The target is the Twin-arginine translocation pathway signal protein from Phyllobacteriaceae.

Target sequence: MSLALSRRSFLASASAAAVVATMPAGGAALAASPASAPAAVLPAFVVGTPGEYDWHAYVAENAEQAFRMWVQDRGDDECEFDPEFVTRMPAWDGRDPDTIRPADWLRADLGHCCERCGYETHSDSGAQIVAGEVVCEECLTFADRVLCDPEDALDDLINRIADEGEEDTREWLEGAGHWRLAEADLWPKALAAVAAGDAA

Starting nanobody (VHH), numbered sequentially along the chain: EVQLVESGGGLVQPGGSLTLSCAASGFTYRILYMAWYRQAPGKKRELVAGVLISGSTGYMDSVKGRFTISRDNAKNSVYLQMNSLRAEDTAVYYCAAEVPDSSGNLDSYWGQGTLVTVSS

The predicted pose of the binder on its target:
């Protein structure tokens, strides 16, 4: 079973990351040359319970420290370090954890909950980023598809016309209020593609 | 306040050129689709050309090769370059925008229109 991840409130994650990211600069700046600023680039980790939807991002010196930050955020003092809870995220090194968005989770091949239905989804199952939020394939509207990937929207139209016919597909677009998005470009292209497939 | 304001209409001789402009203001969400429609006297309003936020364009058959639609996403503006104008292009031209709202619904907005008259 692959590790399951969920959408989490970034407030808890942000608090832990903000503390690390706001390390005092005063005393260190007085004593340090530019070469002694390791706090500017800390390793990034994702910490959470395997198979649960409680994962958060942290920057820390090592995995054990990241785990302790996660335990502290939960308010649970009685938890031995378990390396299965911690995943190294090199792609996020040096980032402020407050800037890590649901889209970044999806791009890292981590699961995330759909913002519309709440179920877990992945990019491999057709999830898209709509206005910065993760939306699963089943919750994507035609307008969402046009916004995210017009070629995907075109493929969706082609399949619907092939399966249900031109008239029913047009009625579906009109009923959803989306006809004008397709009218000038995607609709003529979809009709041509269906006709070409029939000719082949 | 949400507004679409067209400009650039006027009287032109057959074979002439005009550029229509439409500036959108007051939108809090990205405009997914902008288009030009036209309505000639006694006729239904019809699509002329449209452009998606991606830059992908489409045209009605009678204007292909003569009209060019473009948009400037930074200015939230759409333009229609009309060349080789014909008498049958005479109409009121309307700017339209399709915009998602805060609920994820798609809303349509229209300008007041700008008159184009092609006459010798």
């Amino acid at each position: 079973m692959s590790l399951a991840l969920s959408r989490r409130s970034f407030l808890a994650s942000a608090s832990a990351a903000a503390v690390v990211a706001t390390m005092p600069a005063g005393g260190a700046a007085l004593a340090a040359s530019p070469a002694s600023a390791p706090a500017a680039v800390l390793p990034a980790f994702v910490v959470g319970t395997p198979g649960e939807y409680d994962w958060h991002a942290y920057v820390a010196e090592n995995a054990e420290q990241a785990f302790r930050m996660w335990v502290q955020d939960r308010g649970d003092d009685e938890c031995e370090f378990d390396p299965e809870f911690v995943t190294r995220m090199p792609a996020w090194d040096g980032r402020d954890p407050d800037t890590i968005r649901p889209a970044d989770w999806l791009r890292a091949d981590l699961g995330h909950c759909c913002e519309r239905c709440g179920y877990e989804t992945h990019s491999d199952s057709g999830a898209q980023i709509v206005a910065g939020e993760v939306v699963c394939e089943e919750c994507l509207t035609f307008a969402d598809r046009v916004l995210c990937d017009p070629e995907d929207a075109l493929d969706d139209l082609i399949n619907r016309i092939a399966d249900e016919g031109e008239e029913d597909t047009r009625e579906w677009l009109e009923g959803a209020g989306h006809w004008r998005l397709a009218e000038a470009d995607l609709w003529p292209k979809a009709l041509a593609a269906v006709a070409a497939g029939d000719a082949a | 306040e949400v507004q679409l304001v067209e400009s650039g209409g006027g009287l032109v001789q057959p074979g002439g050129s005009l550029t229509l402009s439409c500036a959108a203001s007051g939108f809090t969400y990205r405009i997914l689709y902008m288009a030009w429609y036209r309505q000639a006297p006694g006729k239904k309003r019809e699509l002329v050309a449209g452009v998606l936020i991606s830059g992908s364009t489409g045209y009605m058959d009678s204007v292909k090769g003569r009209f060019t639609i473009s948009r400037d996403n930074a200015k939230n503006s759409v333009y229609l370059q009309m060349n080789s104008l014909r008498a049958e292009d005479t109409a009121v031209y309307y700017c339209a925008a399709e915009v998602p709202d805060s609920s994820g619904n798609l809303d349509s907005y229209w300008g007041q229109g700008t008159l184009v008259t092609v006459s010798s």

All structures here are computed, and each binding outcome is predicted from a modeled interface, not measured.

## Variant 1: E98S

The predicted outcome of E98S, in the binder's CDR3, is a loss of binding. In the parent sequence, E98 rests against target R180 and L181 and forms a salt bridge with R180. Serine has neither the charge nor the reach for this, which may be why the variant has no reliable pose.

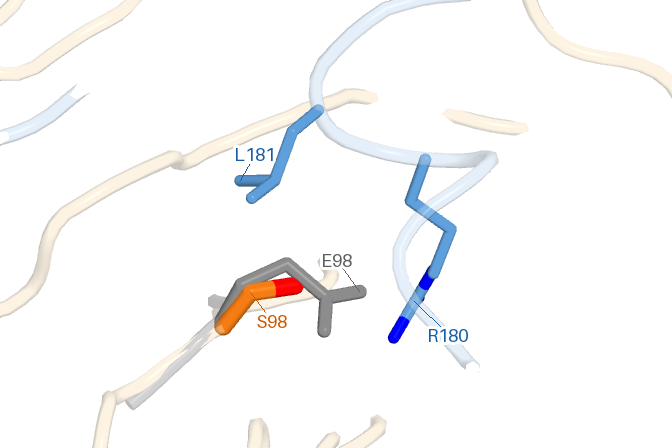
E98S beside target R180 and L181, with the old side chain in gray, the new one in orange and target residues in blue. These views use one predicted model apiece and draw its polar contacts as dashes; some don't hold up in repeat predictions, and the text doesn't count them.

## Variant 2: E98L

Modeled binding after E98L is worse than that of the parent sequence. Leucine could in principle lie against target L181, but it cannot pair with the charge of R180, and no dependable pose emerges. Together with the serine result, this suggests that the acidic group matters, and E98 stays.

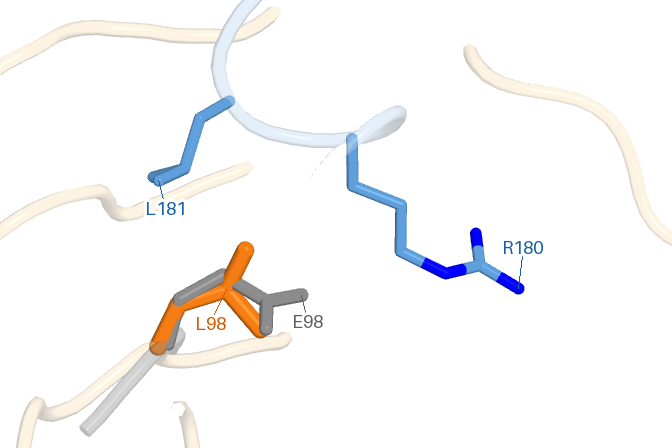
E98L with target R180 and L181.

## Variant 3: L32Y

L32Y, in CDR1, is expected to weaken the complex. Binder L32 sits in a nonpolar patch formed by the target's helical residues A143, V146, L147 and L181. The tyrosine variant cannot be placed with confidence, perhaps because its ring is too large or too rigid for that patch.

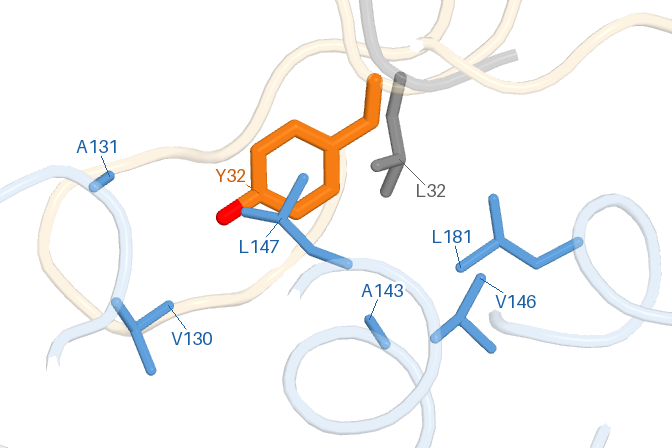
L32Y among target V130, A131, A143, V146, L147 and L181.

## Variant 4: Y33L

Predicted binding by the Y33L variant surpasses that of the parent sequence. This CDR1 tyrosine lies against target R180 and L181, whereas leucine meets only L181, and binder L32 also loses target V146. The contacts alone do not explain the gain, though a smaller aliphatic side chain may fit more easily beside L181. Y33L is carried forward.

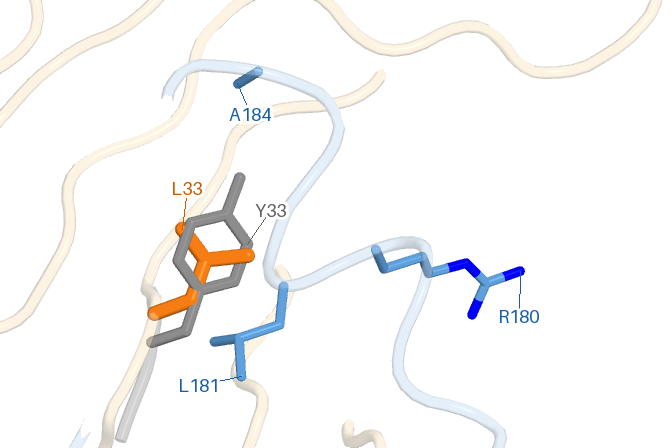
Y33L near target R180, L181 and A184.

## Variant 5: L52T

Versus the parent sequence, L52T is predicted to bind far worse. Binder L52, in CDR2, makes a hydrophobic contact with target L186. Threonine is shorter and more polar, and the variant has no trustworthy pose, so the leucine probably serves as an anchor.

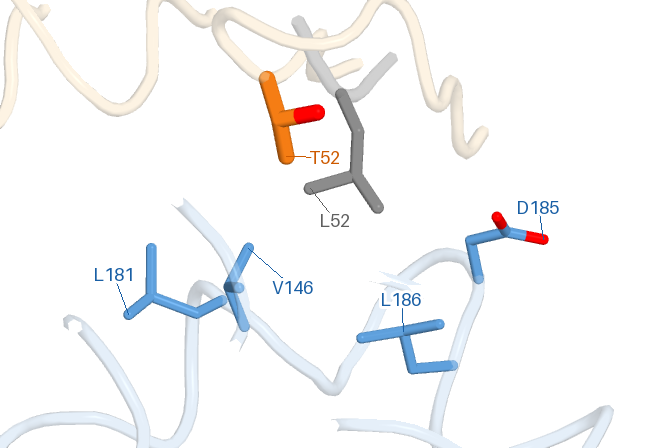
L52T with target V146, L181, D185 and L186.

## Variant 6: G104N

The G104N variant is dropped, as its computed binding is worse. The backbone of G104, in CDR3, hydrogen-bonds to target T141 and H178. Asparagine loses those bonds and only grazes target R116 and D144, and a new contact between binder L33 and target R180 does not compensate. Glycine may allow a loop shape that other residues adopt less readily.

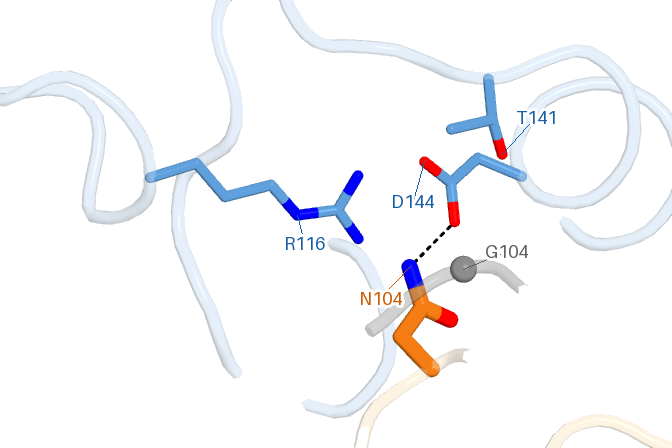
G104N near target R116, T141 and D144.

## Variant 7: S56G

For S56G, in CDR2, the modeled outcome is a loss in target engagement. Binder S56 hydrogen-bonds to target D185 and K189, while glycine has no hydroxyl and merely brushes D185. Binder L33 picks up target R180, but the missing hydrogen bonds appear to matter more.

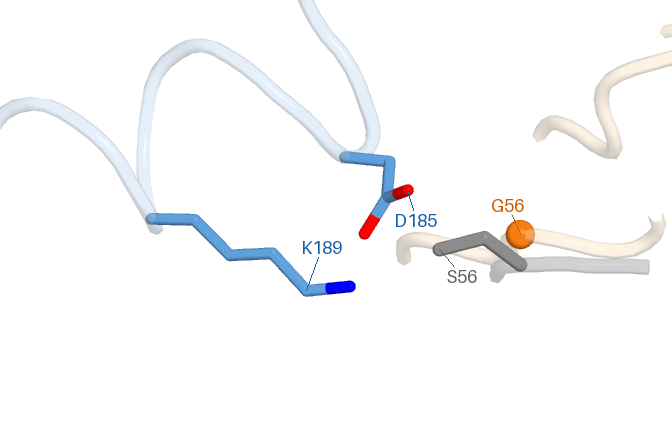
S56G beside target D185 and K189.

## Variant 8: G58I

After G58I, predicted binding is worse than that of the parent sequence. G58, in CDR2, is in faint contact with target A184 and D185. Isoleucine instead meets target R180, and the binder shifts. Binder Y29, L32 and L52 gain target A131, V146 and L181, respectively, while binder L33 leaves L181 and framework L47 leaves target E183 and A184. The branched side chain seems not to fit the original arrangement.

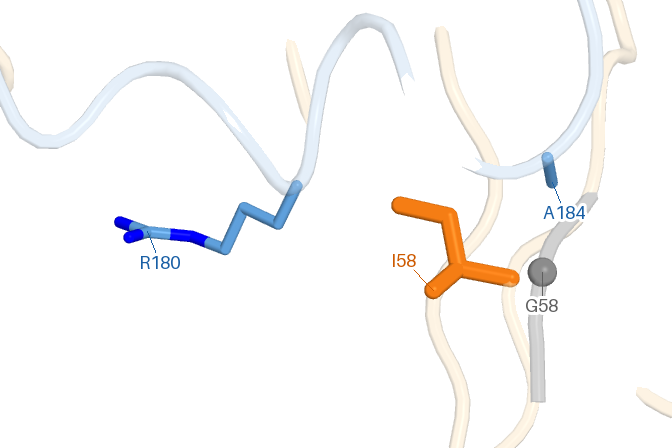
G58I with target R180 and A184, the old binder laid onto the new pose.

## Variant 9: G58D

G58D is expected to weaken the complex greatly. No credible pose is found, so there are no new contacts to interpret. Aspartate would add both bulk and negative charge where glycine skims target A184 and D185. Repulsion from D185 and nearby E183 could explain why the loss is larger than with isoleucine.

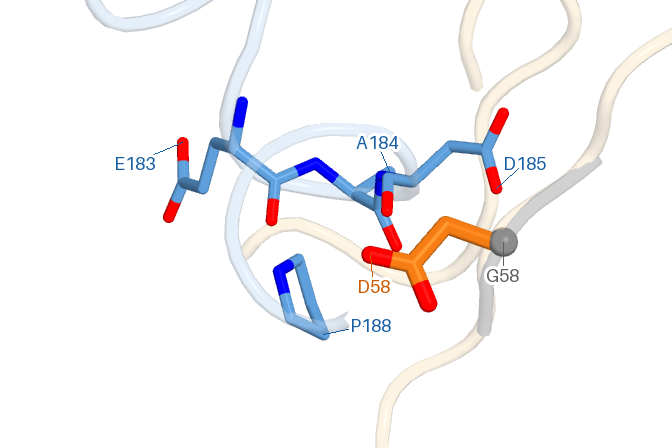
G58D laid onto the earlier design's pose, with target E183, A184, D185 and P188.

## Variant 10: G104D

Computed binding by the G104D variant trails that of the parent sequence by a wide margin. The backbone hydrogen bonds to target T141 and H178 fade to marginal contact. As with asparagine, losing glycine may distort the loop, and a negative charge near target D144 may add a further cost.

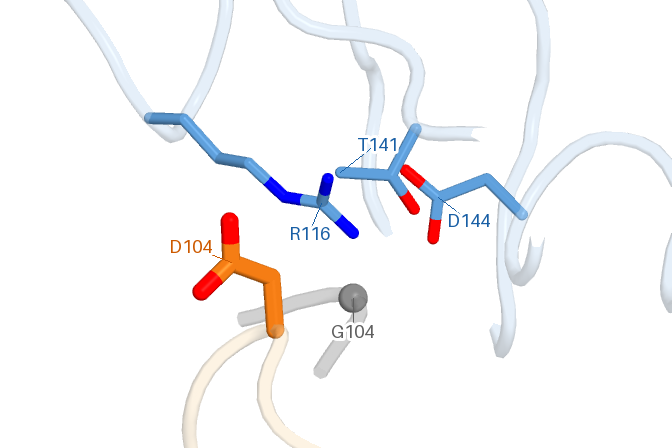
G104D near target R116, T141 and D144.

## Variant 11: T57H

Compared with the parent sequence, T57H is predicted to bind better. Threonine at this CDR2 position hardly reaches target D185, whereas H57 makes a backbone hydrogen bond to it, and binder L32 regains target V146. Because the bond involves the backbone, histidine may help by adjusting how the loop sits. T57H joins Y33L in the parent sequence.

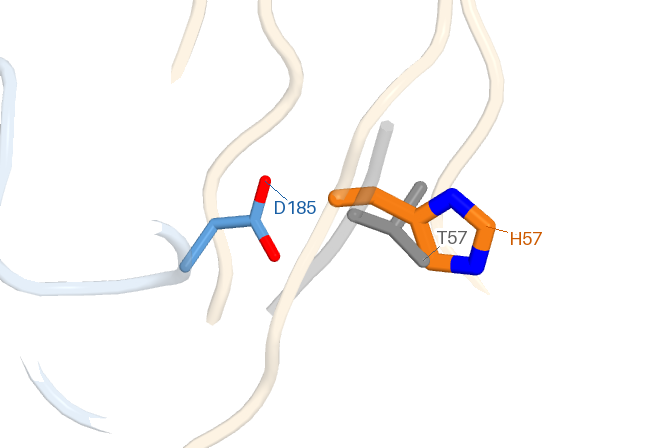
T57H beside target D185.

## Variant 12: S102D

The S102D variant brings no predicted gain or loss. Serine and aspartate at this CDR3 position both make only glancing contact with target R116. No salt bridge forms despite the opposite charges, and S102 is retained.

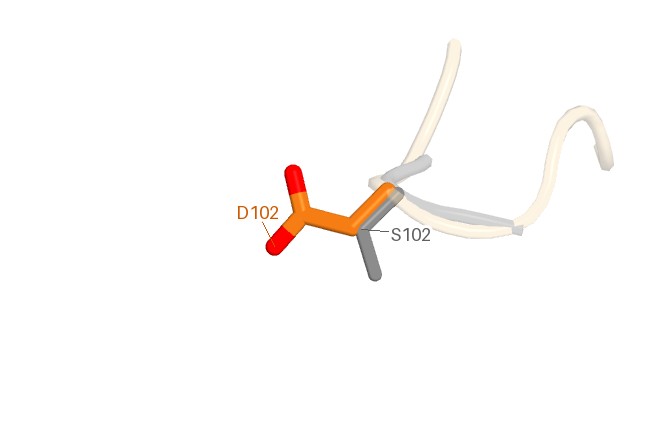
S102D, with no target residue close enough to be drawn.

## Variant 13: G50W

The computed outcome of G50W, in CDR2, is a large loss of binding. Glycine lightly touches target A184, while tryptophan lies against target R180 in a displaced pose. Binder Y29 gains target A131 and G132, and binder L52 gains L181, but binder L33 and L47 lose their hold on target L181, E183 and A184. The resemblance to G58I suggests that bulk here pushes the binder out of position.

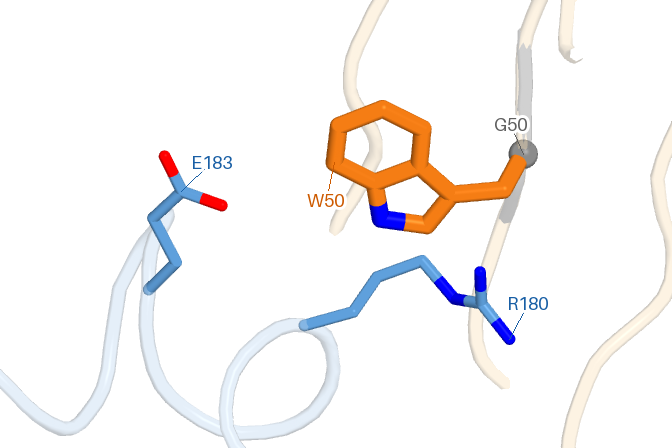
G50W with target R180 and E183, the old binder laid onto the new pose.

## Variant 14: P100L

Modeled binding after P100L is better than that of the parent sequence. The CDR3 proline has no consistent target contact, whereas leucine reaches target L147. Binder Y29 also settles against target A131 and L147 and hydrogen-bonds to the A131 backbone. This wider nonpolar coverage apparently outweighs the loss of binder L32's contact with target V146 and of binder G104's bonds to T141 and H178. P100L is carried forward.

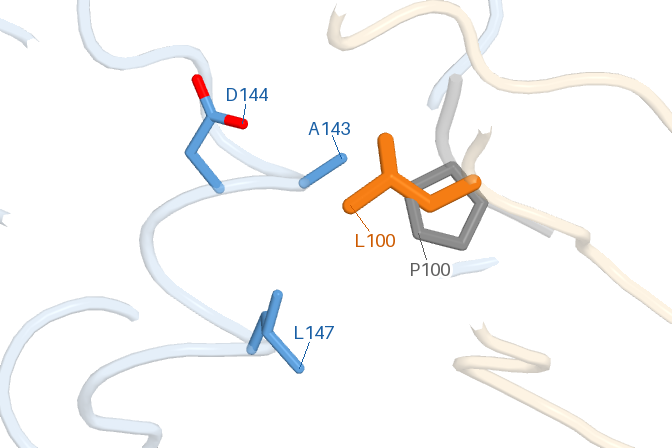
P100L near target A143, D144 and L147.

## Variant 15: L32F

L32F is expected to leave the complex much weaker. In the parent sequence, L32 nestles against target A143, L147 and L181, but with phenylalanine the pose is uncertain. Phenylalanine lacks tyrosine's hydroxyl and still fares badly, so ring size or shape is a likelier problem than polarity.

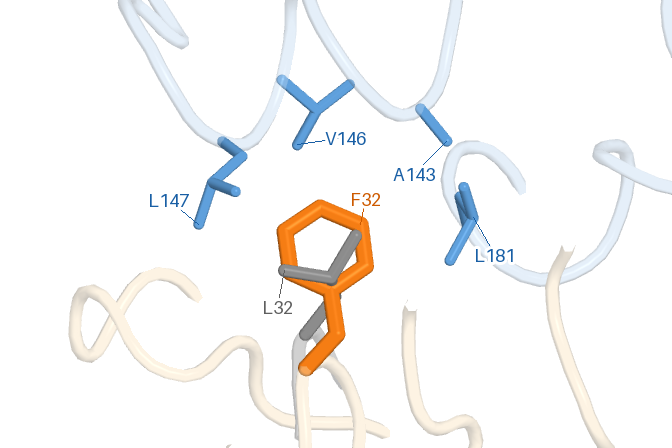
L32F among target A143, V146, L147 and L181.

## Variant 16: G50W in the P100L background

With P100L now present, predicted binding by the G50W variant trails that of the parent sequence. Where glycine just grazes target A184, tryptophan presses on A184 and D185. Binder R30 gains target L147, and binder L52 trades target V146 for D185. Framework Y37 loses its hydrogen bond to target E183, and framework L47 loses its contact there. Both tryptophan variants thus disturb the hold on E183, a plausible shared cause.

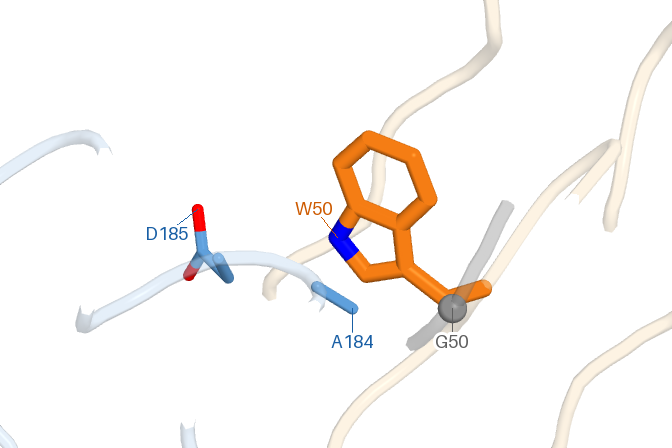
G50W beside target A184 and D185.

## Variant 17: S103W

Versus the parent sequence, S103W is predicted to bind about equally well. The CDR3 serine scarcely meets target R116, while tryptophan lies against E115 and R116 and makes a backbone hydrogen bond to R116. Binder R30 and L33 also gain target L147 and R180, respectively. It is unclear why these added contacts bring no benefit, and S103 stays.

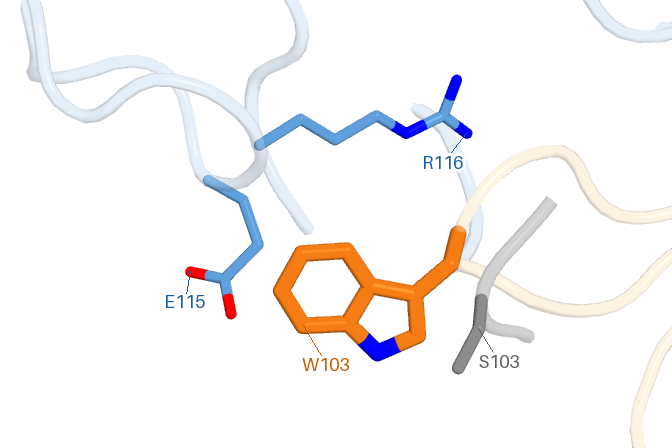
S103W with target E115 and R116.

## Variant 18: E98D

The E98D variant shows neither gain nor loss in computed binding. In the current parent sequence, E98 only rests against target R180, whereas aspartate contacts R180 and L181 and forms a salt bridge with R180. Binder L33 moves from target L181 to R180, binder L52 gains L181, and binder H57 gains a backbone bond to target D185, but binder S56 loses its bond to target K189. These changes may cancel out, and the substitution is not kept.

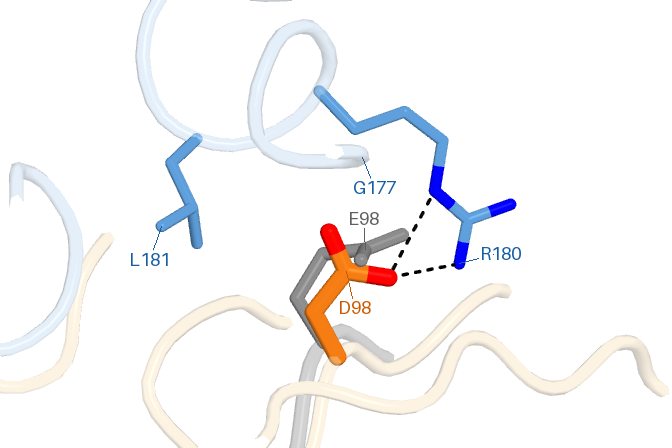
E98D near target G177, R180 and L181.

## What the predictions favor

The best design carries Y33L, T57H and P100L. It is predicted to bind far better than the starting sequence, with moderate confidence in its modeled interface.

Final sequence: EVQLVESGGGLVQPGGSLTLSCAASGFTYRILLMAWYRQAPGKKRELVAGVLISGSHGYMDSVKGRFTISRDNAKNSVYLQMNSLRAEDTAVYYCAAEVLDSSGNLDSYWGQGTLVTVSS

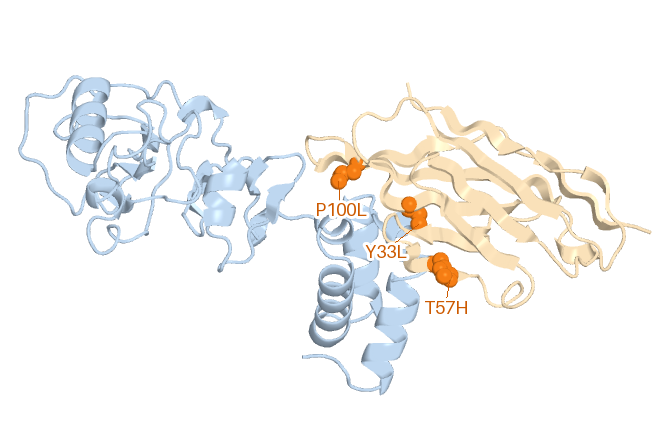
The whole final complex, with the target in pale blue, the binder in pale orange and the side chains that differ from the start as orange spheres.

The predictions favor aliphatic side chains against the nonpolar helical surface formed by target A143, V146, L147, L181 and L186. Leucine is preferred over the alternatives tried at binder positions 32, 33, 52 and 100. Binder Y29 and L106 also cover this surface, although neither is tested by substitution.

Polar partners are favored along the target's charged stretch from R180 to K189. Binder position 98 does best with an acidic side chain near R180, either glutamate or aspartate. Serine at 56 supplies hydrogen bonds to target D185 and K189. Histidine is preferred to threonine at 57, though its backbone bond to D185 does not persist in the final model. Binder Y37 and L47 engage target E183, and binder S108 and W110 engage R180, but their individual value is untested.

The predictions disfavor aromatic rings at binder position 32, a short polar residue at 52, removal of the hydroxyl at 56, and serine or leucine at 98. Glycine beats every replacement tried at 50, 58 and 104, and aspartate is especially costly at the latter two, both near acidic target residues. Adding charge at 102 or bulk at 103, toward target R116, brings no predicted benefit.